# Tuning an antibody Fv against a polymer-forming cytoskeletal protein

The target is a polymer-forming cytoskeletal protein from Planctomycetia, possibly a single domain of it: MVLTCPRCYQRVRVEDVVVDQELYTPRIETCGRVVIRRRGRVVADTVRAAMGVEVLGKMEARSVAAPNVYIGPGAAWTGDCSAHRIVVETGANIFGGRFRIEPAEQAGGG

The starting Fv, with its heavy and light chains each numbered sequentially: VH: QVQLQQSGPELVRPGVSVKISCKGSGYTFTDNLMHWVKQSHAESLEWIGVISPRFGITNYNQKFKDKATMTVDISSSTAYLELARLTSEDSAIYYCARGNGFEFYLDYWGQGTLVTVSS VL: DIVMTQTPKFLLVSAGDKVTITCKASQSVDDFLTWYQQKPGQSPKLLIYYASNRHTGVPDRFTGSGYGTDFTFTISTVQAEDLAVYFCQQYLNTPYTFGGGTKVEIK

The two are predicted to dock like this:
């Protein structure tokens, strides 16, 4: 389903992307979350998720961007990451990539 | 400078398995994807699958899921394609081809390995 | 599977002619489309990626265009060395399927 994203106002996928097997795609882009379960394995060029990225399995990407990124125990990660908040649990395996923590964007009024 | 060197031609009987090698040089093997492609004749290219050497993550074309097994040996920078229980329909040229980084287009190809299954 | 329909299957042209080859995808592949050239007895060689970007060292006479389902590959002024089979391939969704090829021969 493709709708206008209420957060970025672009026409993108609104559903969460949940991966529980292999997913090979050049681009993952959603207004929702990207969730890689324990058996999930992602190989992509770019990953963008407006609601966050959670990795319990394997993530291989050139570039990942989301407001929140969680890398759980036993997960494997390689790729550049840009987020407002990044959590890497004890037991996560980081094989490469630069991690940038971006300042939270301030709303111009409530 | 990027080179993909494949093993030599195979002439085999039906029912035998073969294992084709593809050695990458001139680049960092674990930073690039490796694809395999079958060419049955001049106008017939079929994508077999892809393997990421770092984590061994594979994706197979369903047509080849029970025929082909892709593996890598990182220490020798070599990718392998094993073809099981060969029949005459498996006679073809098999190519390895590299994805540059996480690019999914194939920027360098091996010279091809001819597999001939005798009738 | 995404079906890539490539036309024409065969072209016989003279040196200096313009060659136009099309690929139509059964569903959108955005701009994730490549063009390869395979000369007789050789492996395929990448010419165009992302529908319109020339790979390093590819002459200007080779161009690509398109987005979504309809793609065009053009050789503006064909030369004798361009005798080959040309293939498109989509790389958005697995399996990454090829077109059926276009054999270009030069008189």
């Amino acid at each position: 389903m493709v709708l206008t994203c209420p957060r970025c106002y672009q026409r993108v996928r609104v559903e969460d992307v949940v991966v529980d097997q292999e997913l090979y795609t050049p681009r993952i882009e959603t207004c929702g979350r990207v969730v890689i379960r324990r058996r999930g394995r992602v190989v992509a060029d770019t990953v963008r998720a407006a609601m966050g990225v959670e990795v319990l399995g394997k993530m291989e990407a050139r570039s990942v961007a989301a407001p929140n990124v969680y890398i759980g125990p036993g997960a494997a990660w390689t790729g550049d990451c840009s987020a407002h908040r990044i959590v890497v649990e004890t037991g996560a395996n980081i094989f490469g990539g630069r991690f940038r923590i971006e300042p939270a964007e301030q709303a111009g009024g409530g | 400078q990027v080179q993909l060197q494949q093993s030599g031609p195979e002439l085999v009987r039906p029912g035998v398995s073969v294992k084709i090698s593809c050695k990458g040089s001139g680049y960092t093997f674990t930073d690039n994807l490796m694809h395999w492609v079958k060419q049955s004749h001049a106008e017939s290219l079929e994508w077999i699958g892809v393997i990421s050497p770092r984590f061994g993550i594979t994706n197979y074309n369903q047509k080849f899921k029970d025929k082909a097994t892709m593996t890598v040996d990182i220490s020798s920078s070599t990718a392998y394609l094993e073809l099981a229980r060969l029949t005459s329909e498996d006679s073809a040229i098999y190519y390895c081809a590299r994805g540059n980084g996480f690019e999914f287009y194939l920027d360098y190809w091996g010279q091809g390995t001819l597999v001939t299954v005798s009738s | 599977d995404i079906v890539m329909t490539q036309t024409p299957k065969f072209l016989l042209v003279s040196a200096g002619d313009k060659v136009t080859i099309t690929c139509k995808a059964s569903q959108s592949v955005d701009d994730f489309l490549t063009w390869y050239q395979q000369k007789p007895g050789q492996s395929p060689k990448l010419l165009i990626y992302y529908a319109s970007n020339r790979h390093t060292g590819v002459p200007d006479r080779f161009t690509g265009s398109g987005y979504g389902t309809d793609f065009t590959f053009t050789i503006s002024t064909v030369q004798a060395e361009d005798l080959a089979v040309y293939f498109c391939q989509q790389y958005l969704n697995t399996p990454y399927t090829f077109g059926g090829g276009t054999k270009v021969e030069i008189k």

All structures here are predicted, and each mutation's effect is inferred from the modelled interface rather than measured.

## Candidate 1

What happens when the light chain changes from L to V at position 92 and Y to K at position 96? The pair is expected to reduce affinity sharply. Light L92 rests against target P26, and light Y96 hydrogen-bonds to the backbone of target Y24. With both replaced, no reliable binding arrangement emerges, and either mutation could be responsible. The starting design remains the baseline.

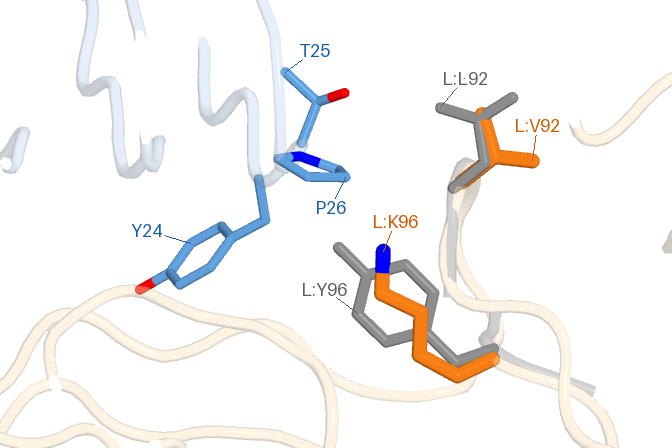
Light L92V and Y96K beside target Y24, T25 and P26, with old side chains gray, new ones orange and target residues blue. Throughout, dashed lines are the polar contacts of just the one model drawn; the description keeps to bonds found in a majority of the models.

## Candidate 2

How does heavy F to R at position 102 fare alongside light T to L at position 94? This candidate ranks lower and is dropped. Heavy F102 lies against target V43, D45, E60, A61 and R62. Arginine forms a salt bridge with E60 and keeps A61 but gives up the rest. Light position 94 only grazes target Y24 with either side chain, while light L92 loses its packing on target P26. The cost cannot be assigned to one mutation.

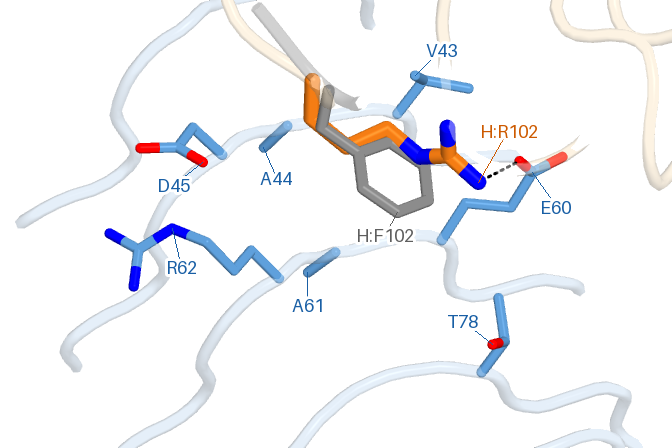
Heavy F102R among target V43, D45, E60, A61 and R62.

## Candidate 3

What about heavy F to V at position 55 with heavy F to L at position 104? The result ranks far lower. Heavy F55 covers target K58, E60, A76, T78 and F95, while heavy F104 meets target Y24, T25, P26 and V43. The variant cannot be placed with confidence. Smaller aliphatic groups may cover these surfaces poorly, though the two effects are not separated.

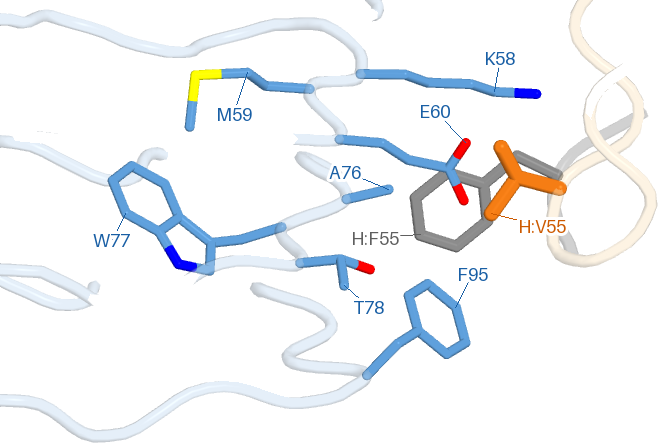
Heavy F55V near target K58, E60, A76, T78 and F95.

## Candidate 4

Does light F to Y at position 32 make a difference? Predicted affinity is about the same. Phenylalanine packs against target P26 and R27, and tyrosine retains only the P26 contact. Aromatic faces pair well with proline rings, so that may be the contact that matters. The baseline keeps phenylalanine.

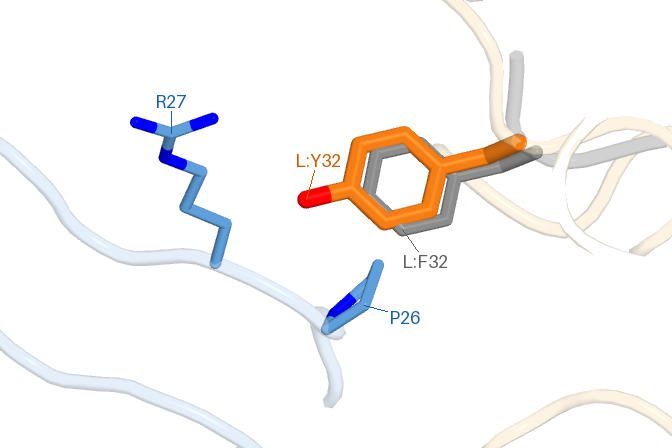
Light F32Y next to target P26 and R27.

## Candidate 5

What follows from heavy N to G at position 59? It is expected to enhance affinity. Asparagine sits against target E22 and Y24, whereas glycine merely brushes Y24. Lost contact does not explain a gain, but removing the side chain may relieve crowding or let the neighbouring loop settle. This candidate becomes the baseline.

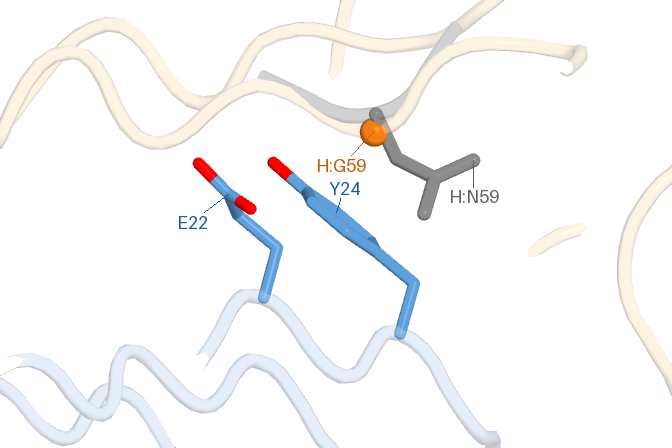
Heavy N59G beside target E22 and Y24.

## Candidate 6

How does the interface respond to light L to F at position 92? The candidate ranks much lower. In the new baseline, leucine only skims target T25 and P26, and phenylalanine skims T25 alone. So small a change in contact hardly accounts for the drop. The rigid ring may fit poorly among the binder's own loops.

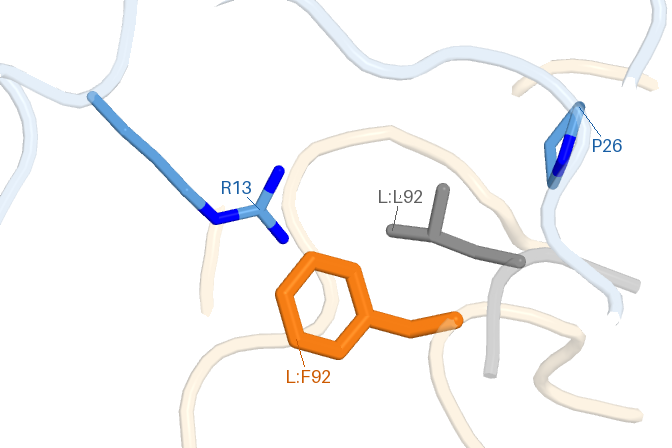
Light L92F with target R13 and P26.

## Candidate 7

What does light D to S at position 30 do? It leaves the ranking essentially unchanged. Aspartate makes a salt bridge with target R27, while serine has no lasting contact with the target. The bridge apparently contributes little, as is common when water competes for both charges. The baseline retains aspartate.

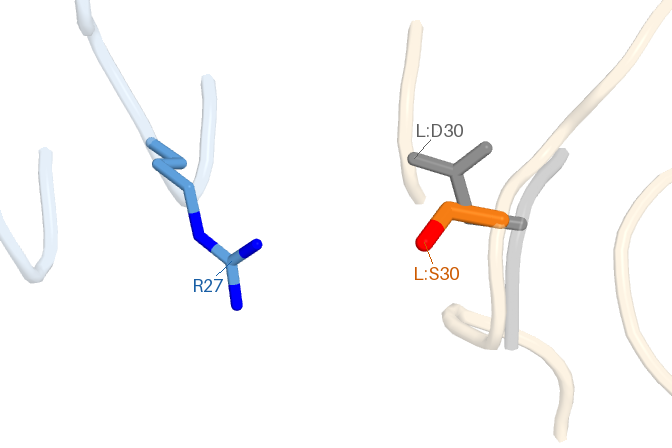
Light D30S opposite target R27.

## Candidate 8

And light Y to M at position 91? This ranks about level with the baseline and is not adopted. Both side chains make only glancing contact with target P26, but their neighbours shift. Heavy F104 gains target A44 and loses Y24, heavy F102 loses target V43 and A44, and light L92 gains a backbone hydrogen bond to target T25. These gains and losses may roughly cancel.

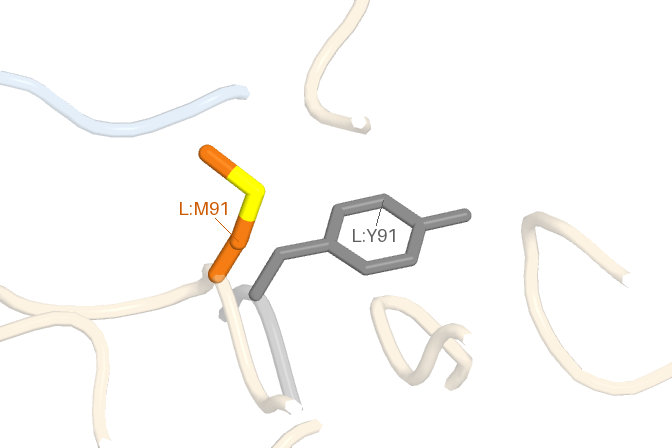
Light Y91M, with no target residue close enough to be drawn.

## Candidate 9

What is the effect of light F to E at position 32? A large reduction in affinity is expected. Phenylalanine packs on target P26 and R27, and with glutamate the complex has no dependable predicted arrangement. Although a carboxylate could in principle pair with R27, it is probably a poor substitute for a ring against proline.

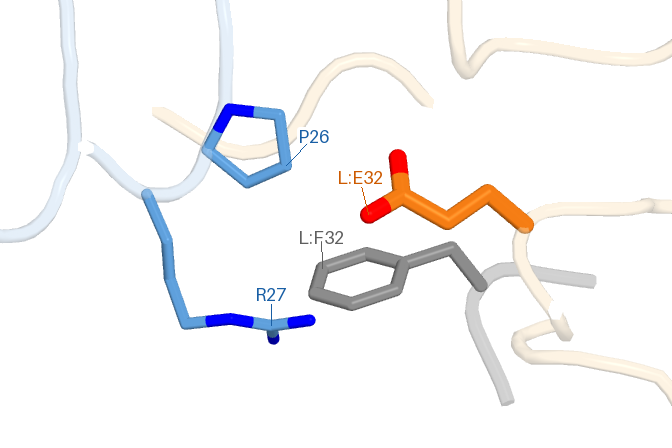
Light F32E next to target P26 and R27.

## Candidate 10

How do heavy R to H at position 54 and heavy F to Y at position 55 work together? They rank far below the baseline. Heavy R54 leans on target T78, and heavy F55 now contacts target K58, E60, A76, W77, T78 and F95. The variant's placement is uncertain. The added hydroxyl might be hard to accommodate, but the histidine could equally be at fault.

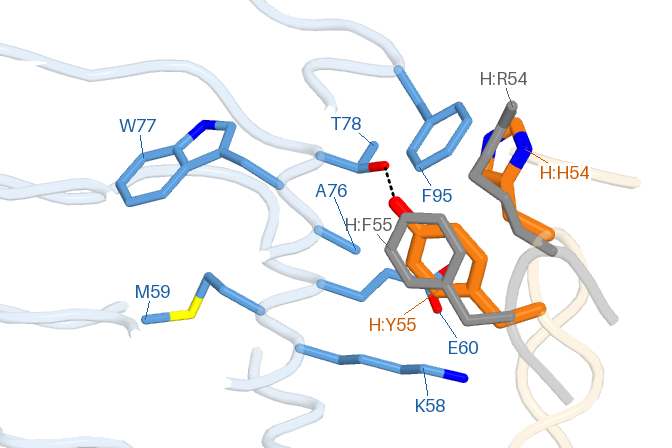
Heavy R54H and F55Y near target K58, E60, A76, W77, T78 and F95.

## Candidate 11

What does heavy F to R at position 102 do by itself? Expected affinity hardly moves, so phenylalanine stays. Its ring spans target V43, A44, D45, E60, A61 and R62. Arginine keeps D45, E60 and A61 and adds a salt bridge to E60, which may offset the lost packing. This casts suspicion on light T94L in candidate 2, although the baseline has changed since then.

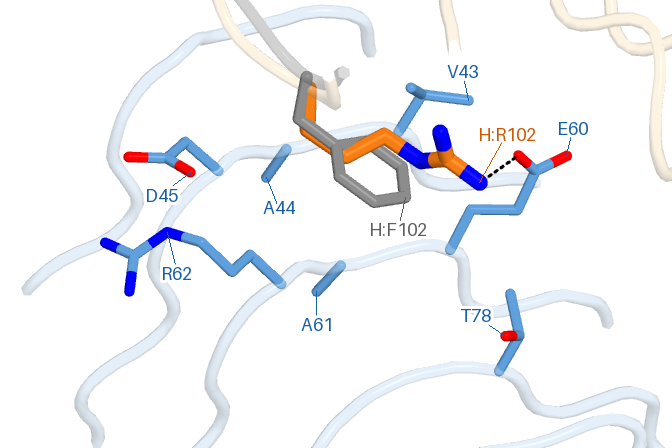
Heavy F102R among target V43, A44, D45, E60, A61 and R62.

## Candidate 12

Where does light F to W at position 32 land? It ranks far lower. Phenylalanine's packing on target P26 and R27 gives way to a complex that cannot be modelled confidently. Since tyrosine is tolerated and glutamate is not, the site seems to suit a single aromatic ring, with tryptophan perhaps too wide.

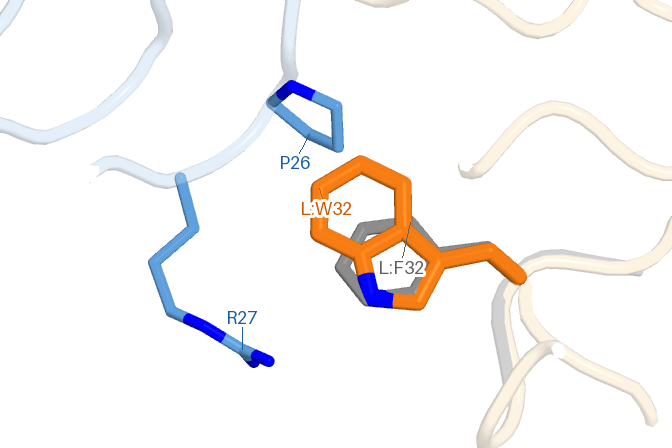
Light F32W laid onto the baseline's pose, beside target P26 and R27.

## Candidate 13

What comes of heavy I to W at position 57? It is expected to reduce affinity greatly. Isoleucine makes a backbone hydrogen bond to target Y24 and nestles among target Y24, R41, V43 and E60. No convincing complex is predicted with tryptophan. Its bulk may push the chains apart and break the backbone pairing.

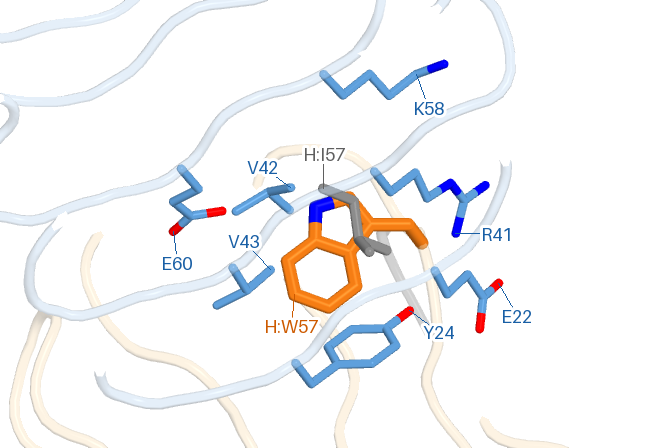
Heavy I57W among target Y24, R41, V43 and E60.

## Candidate 14

How about heavy S to V at position 52? The ranking falls steeply. Serine has a backbone hydrogen bond to target Y24 and also hydrogen-bonds to target E60. With valine, the binding arrangement is unresolved. Its branched, nonpolar side chain offers the carboxylate no partner, which is a plausible reason for the loss.

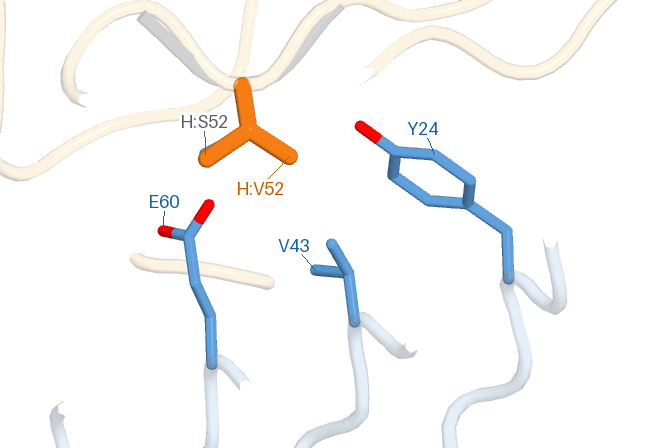
Heavy S52V laid onto the baseline's pose, near target Y24, V43 and E60.

## Candidate 15

What if heavy F to N at position 55 accompanies light Y to S at position 96? Together they are expected to reduce affinity severely. Heavy F55 covers the target patch around A76, W77 and F95, and light Y96 reaches the backbone of target Y24. The variant yields no trustworthy placement. Two rings give way to short polar groups, and either loss might be enough.

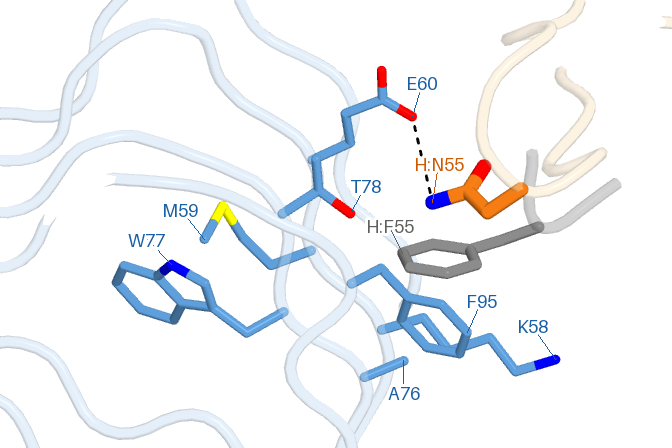
Heavy F55N near target K58, E60, A76, W77, T78 and F95.

## Candidate 16

How does light L to W at position 92 compare? It ranks far beneath the baseline. Leucine lightly touches target T25 and P26, while the tryptophan variant finds no well-defined position on the target. Together with the phenylalanine result, this suggests that a residue with little direct contact can still lack room for an aromatic ring.

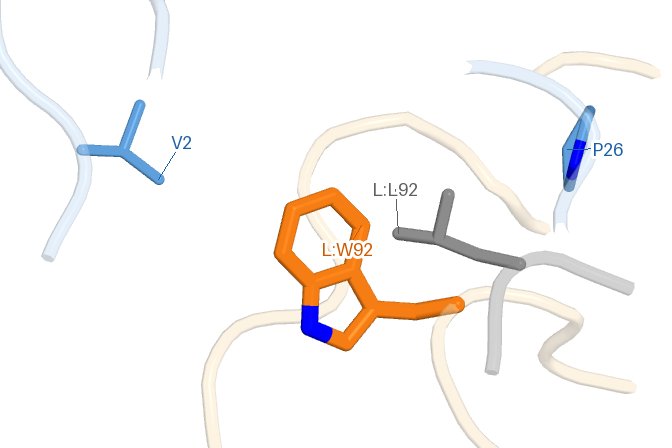
Light L92W with target V2 and P26.

## Candidate 17

What does light Y to R at position 96 bring? A steep reduction in affinity is predicted. Tyrosine hydrogen-bonds to the backbone of target Y24, and with arginine the docking becomes uncertain. Arginine can donate hydrogen bonds too, so the ring's shape and the hydroxyl's placement probably matter. Losing them could also account for candidates 1 and 15.

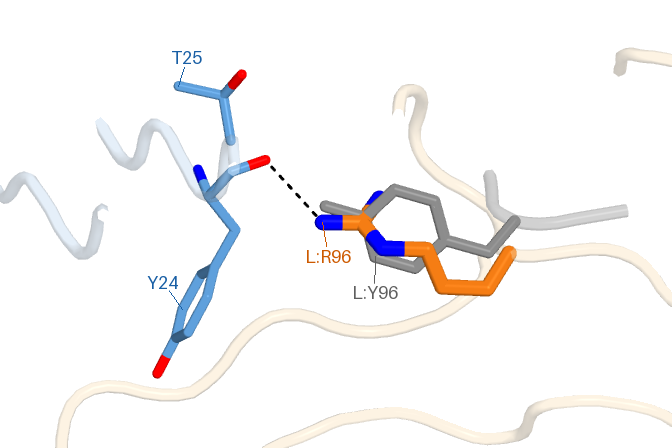
Light Y96R beside target Y24 and T25.

## Candidate 18

What results from heavy S to K at position 52 with light F to Y at position 32? The pair is expected to enhance affinity greatly and becomes the baseline. Heavy K52 keeps the backbone hydrogen bond to target Y24, packs against target V43 and E60, and replaces serine's hydrogen bond to E60 with a salt bridge. Light Y32 holds target P26 but lets go of R27. Elsewhere, heavy R54 and F55 release target T78, and heavy I57 releases target E60.

Tyrosine alone made little difference on the starting design, so lysine is the likelier source of the gain, though it is never tested alone. Unlike valine, it offers both a flexible hydrocarbon stem and a charged partner for E60.

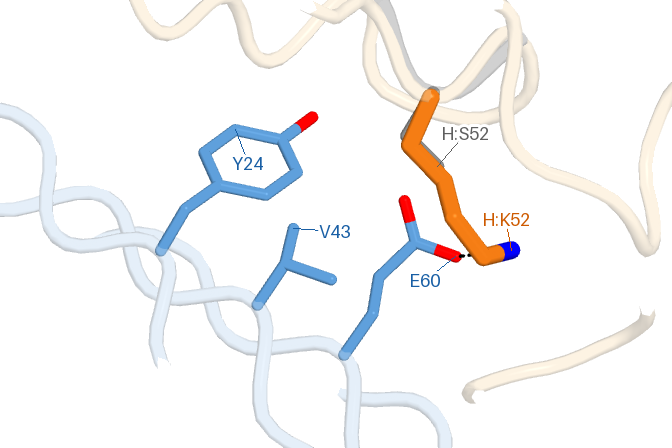
Heavy S52K near target Y24, V43 and E60.

## The resulting design

Candidate 18 is the best overall, carrying heavy N59G, heavy S52K and light F32Y. It ranks far higher than the starting design, and its interface is predicted with confidence.

Its sequence is: VH: QVQLQQSGPELVRPGVSVKISCKGSGYTFTDNLMHWVKQSHAESLEWIGVIKPRFGITGYNQKFKDKATMTVDISSSTAYLELARLTSEDSAIYYCARGNGFEFYLDYWGQGTLVTVSS VL: DIVMTQTPKFLLVSAGDKVTITCKASQSVDDYLTWYQQKPGQSPKLLIYYASNRHTGVPDRFTGSGYGTDFTFTISTVQAEDLAVYFCQQYLNTPYTFGGGTKVEIK

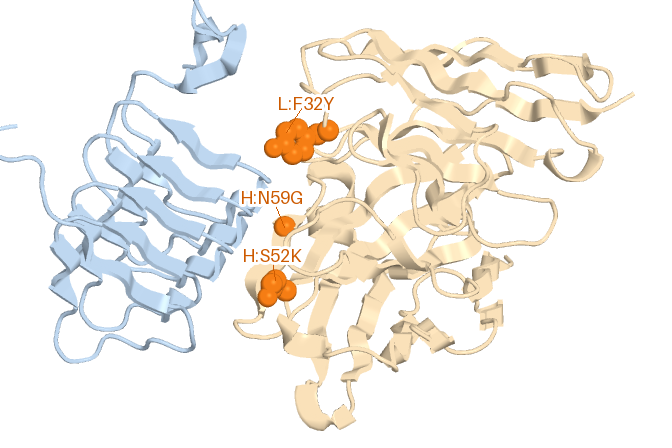
The whole final complex, with the target pale blue, the binder pale orange and side chains that differ from the start as orange spheres.

## What this target wants

The predictions favor a binder anchored on the target strand at Y24. Heavy K52 and I57 make backbone hydrogen bonds to that residue, light Y96 bonds to its backbone, and heavy V50 and F104 pack against it. Target E60 appears to want a polar partner at heavy position 52, with lysine in the best design, while glycine is preferred to asparagine at heavy position 59.

Aromatic rings supply much of the remaining modelled contact. Light position 32 takes phenylalanine or tyrosine against target P26. Heavy F104 meets target P26 and V43, and heavy F55 covers target A76, W77 and F95. Both are sensible to keep, though they are only changed alongside other mutations. There is more latitude at heavy position 102 and light positions 30 and 91, which tolerate arginine, serine and methionine respectively.

The predictions argue against valine at heavy position 52, tryptophan at heavy position 57, phenylalanine or tryptophan at light position 92, glutamate or tryptophan at light position 32, and giving up the tyrosine at light position 96.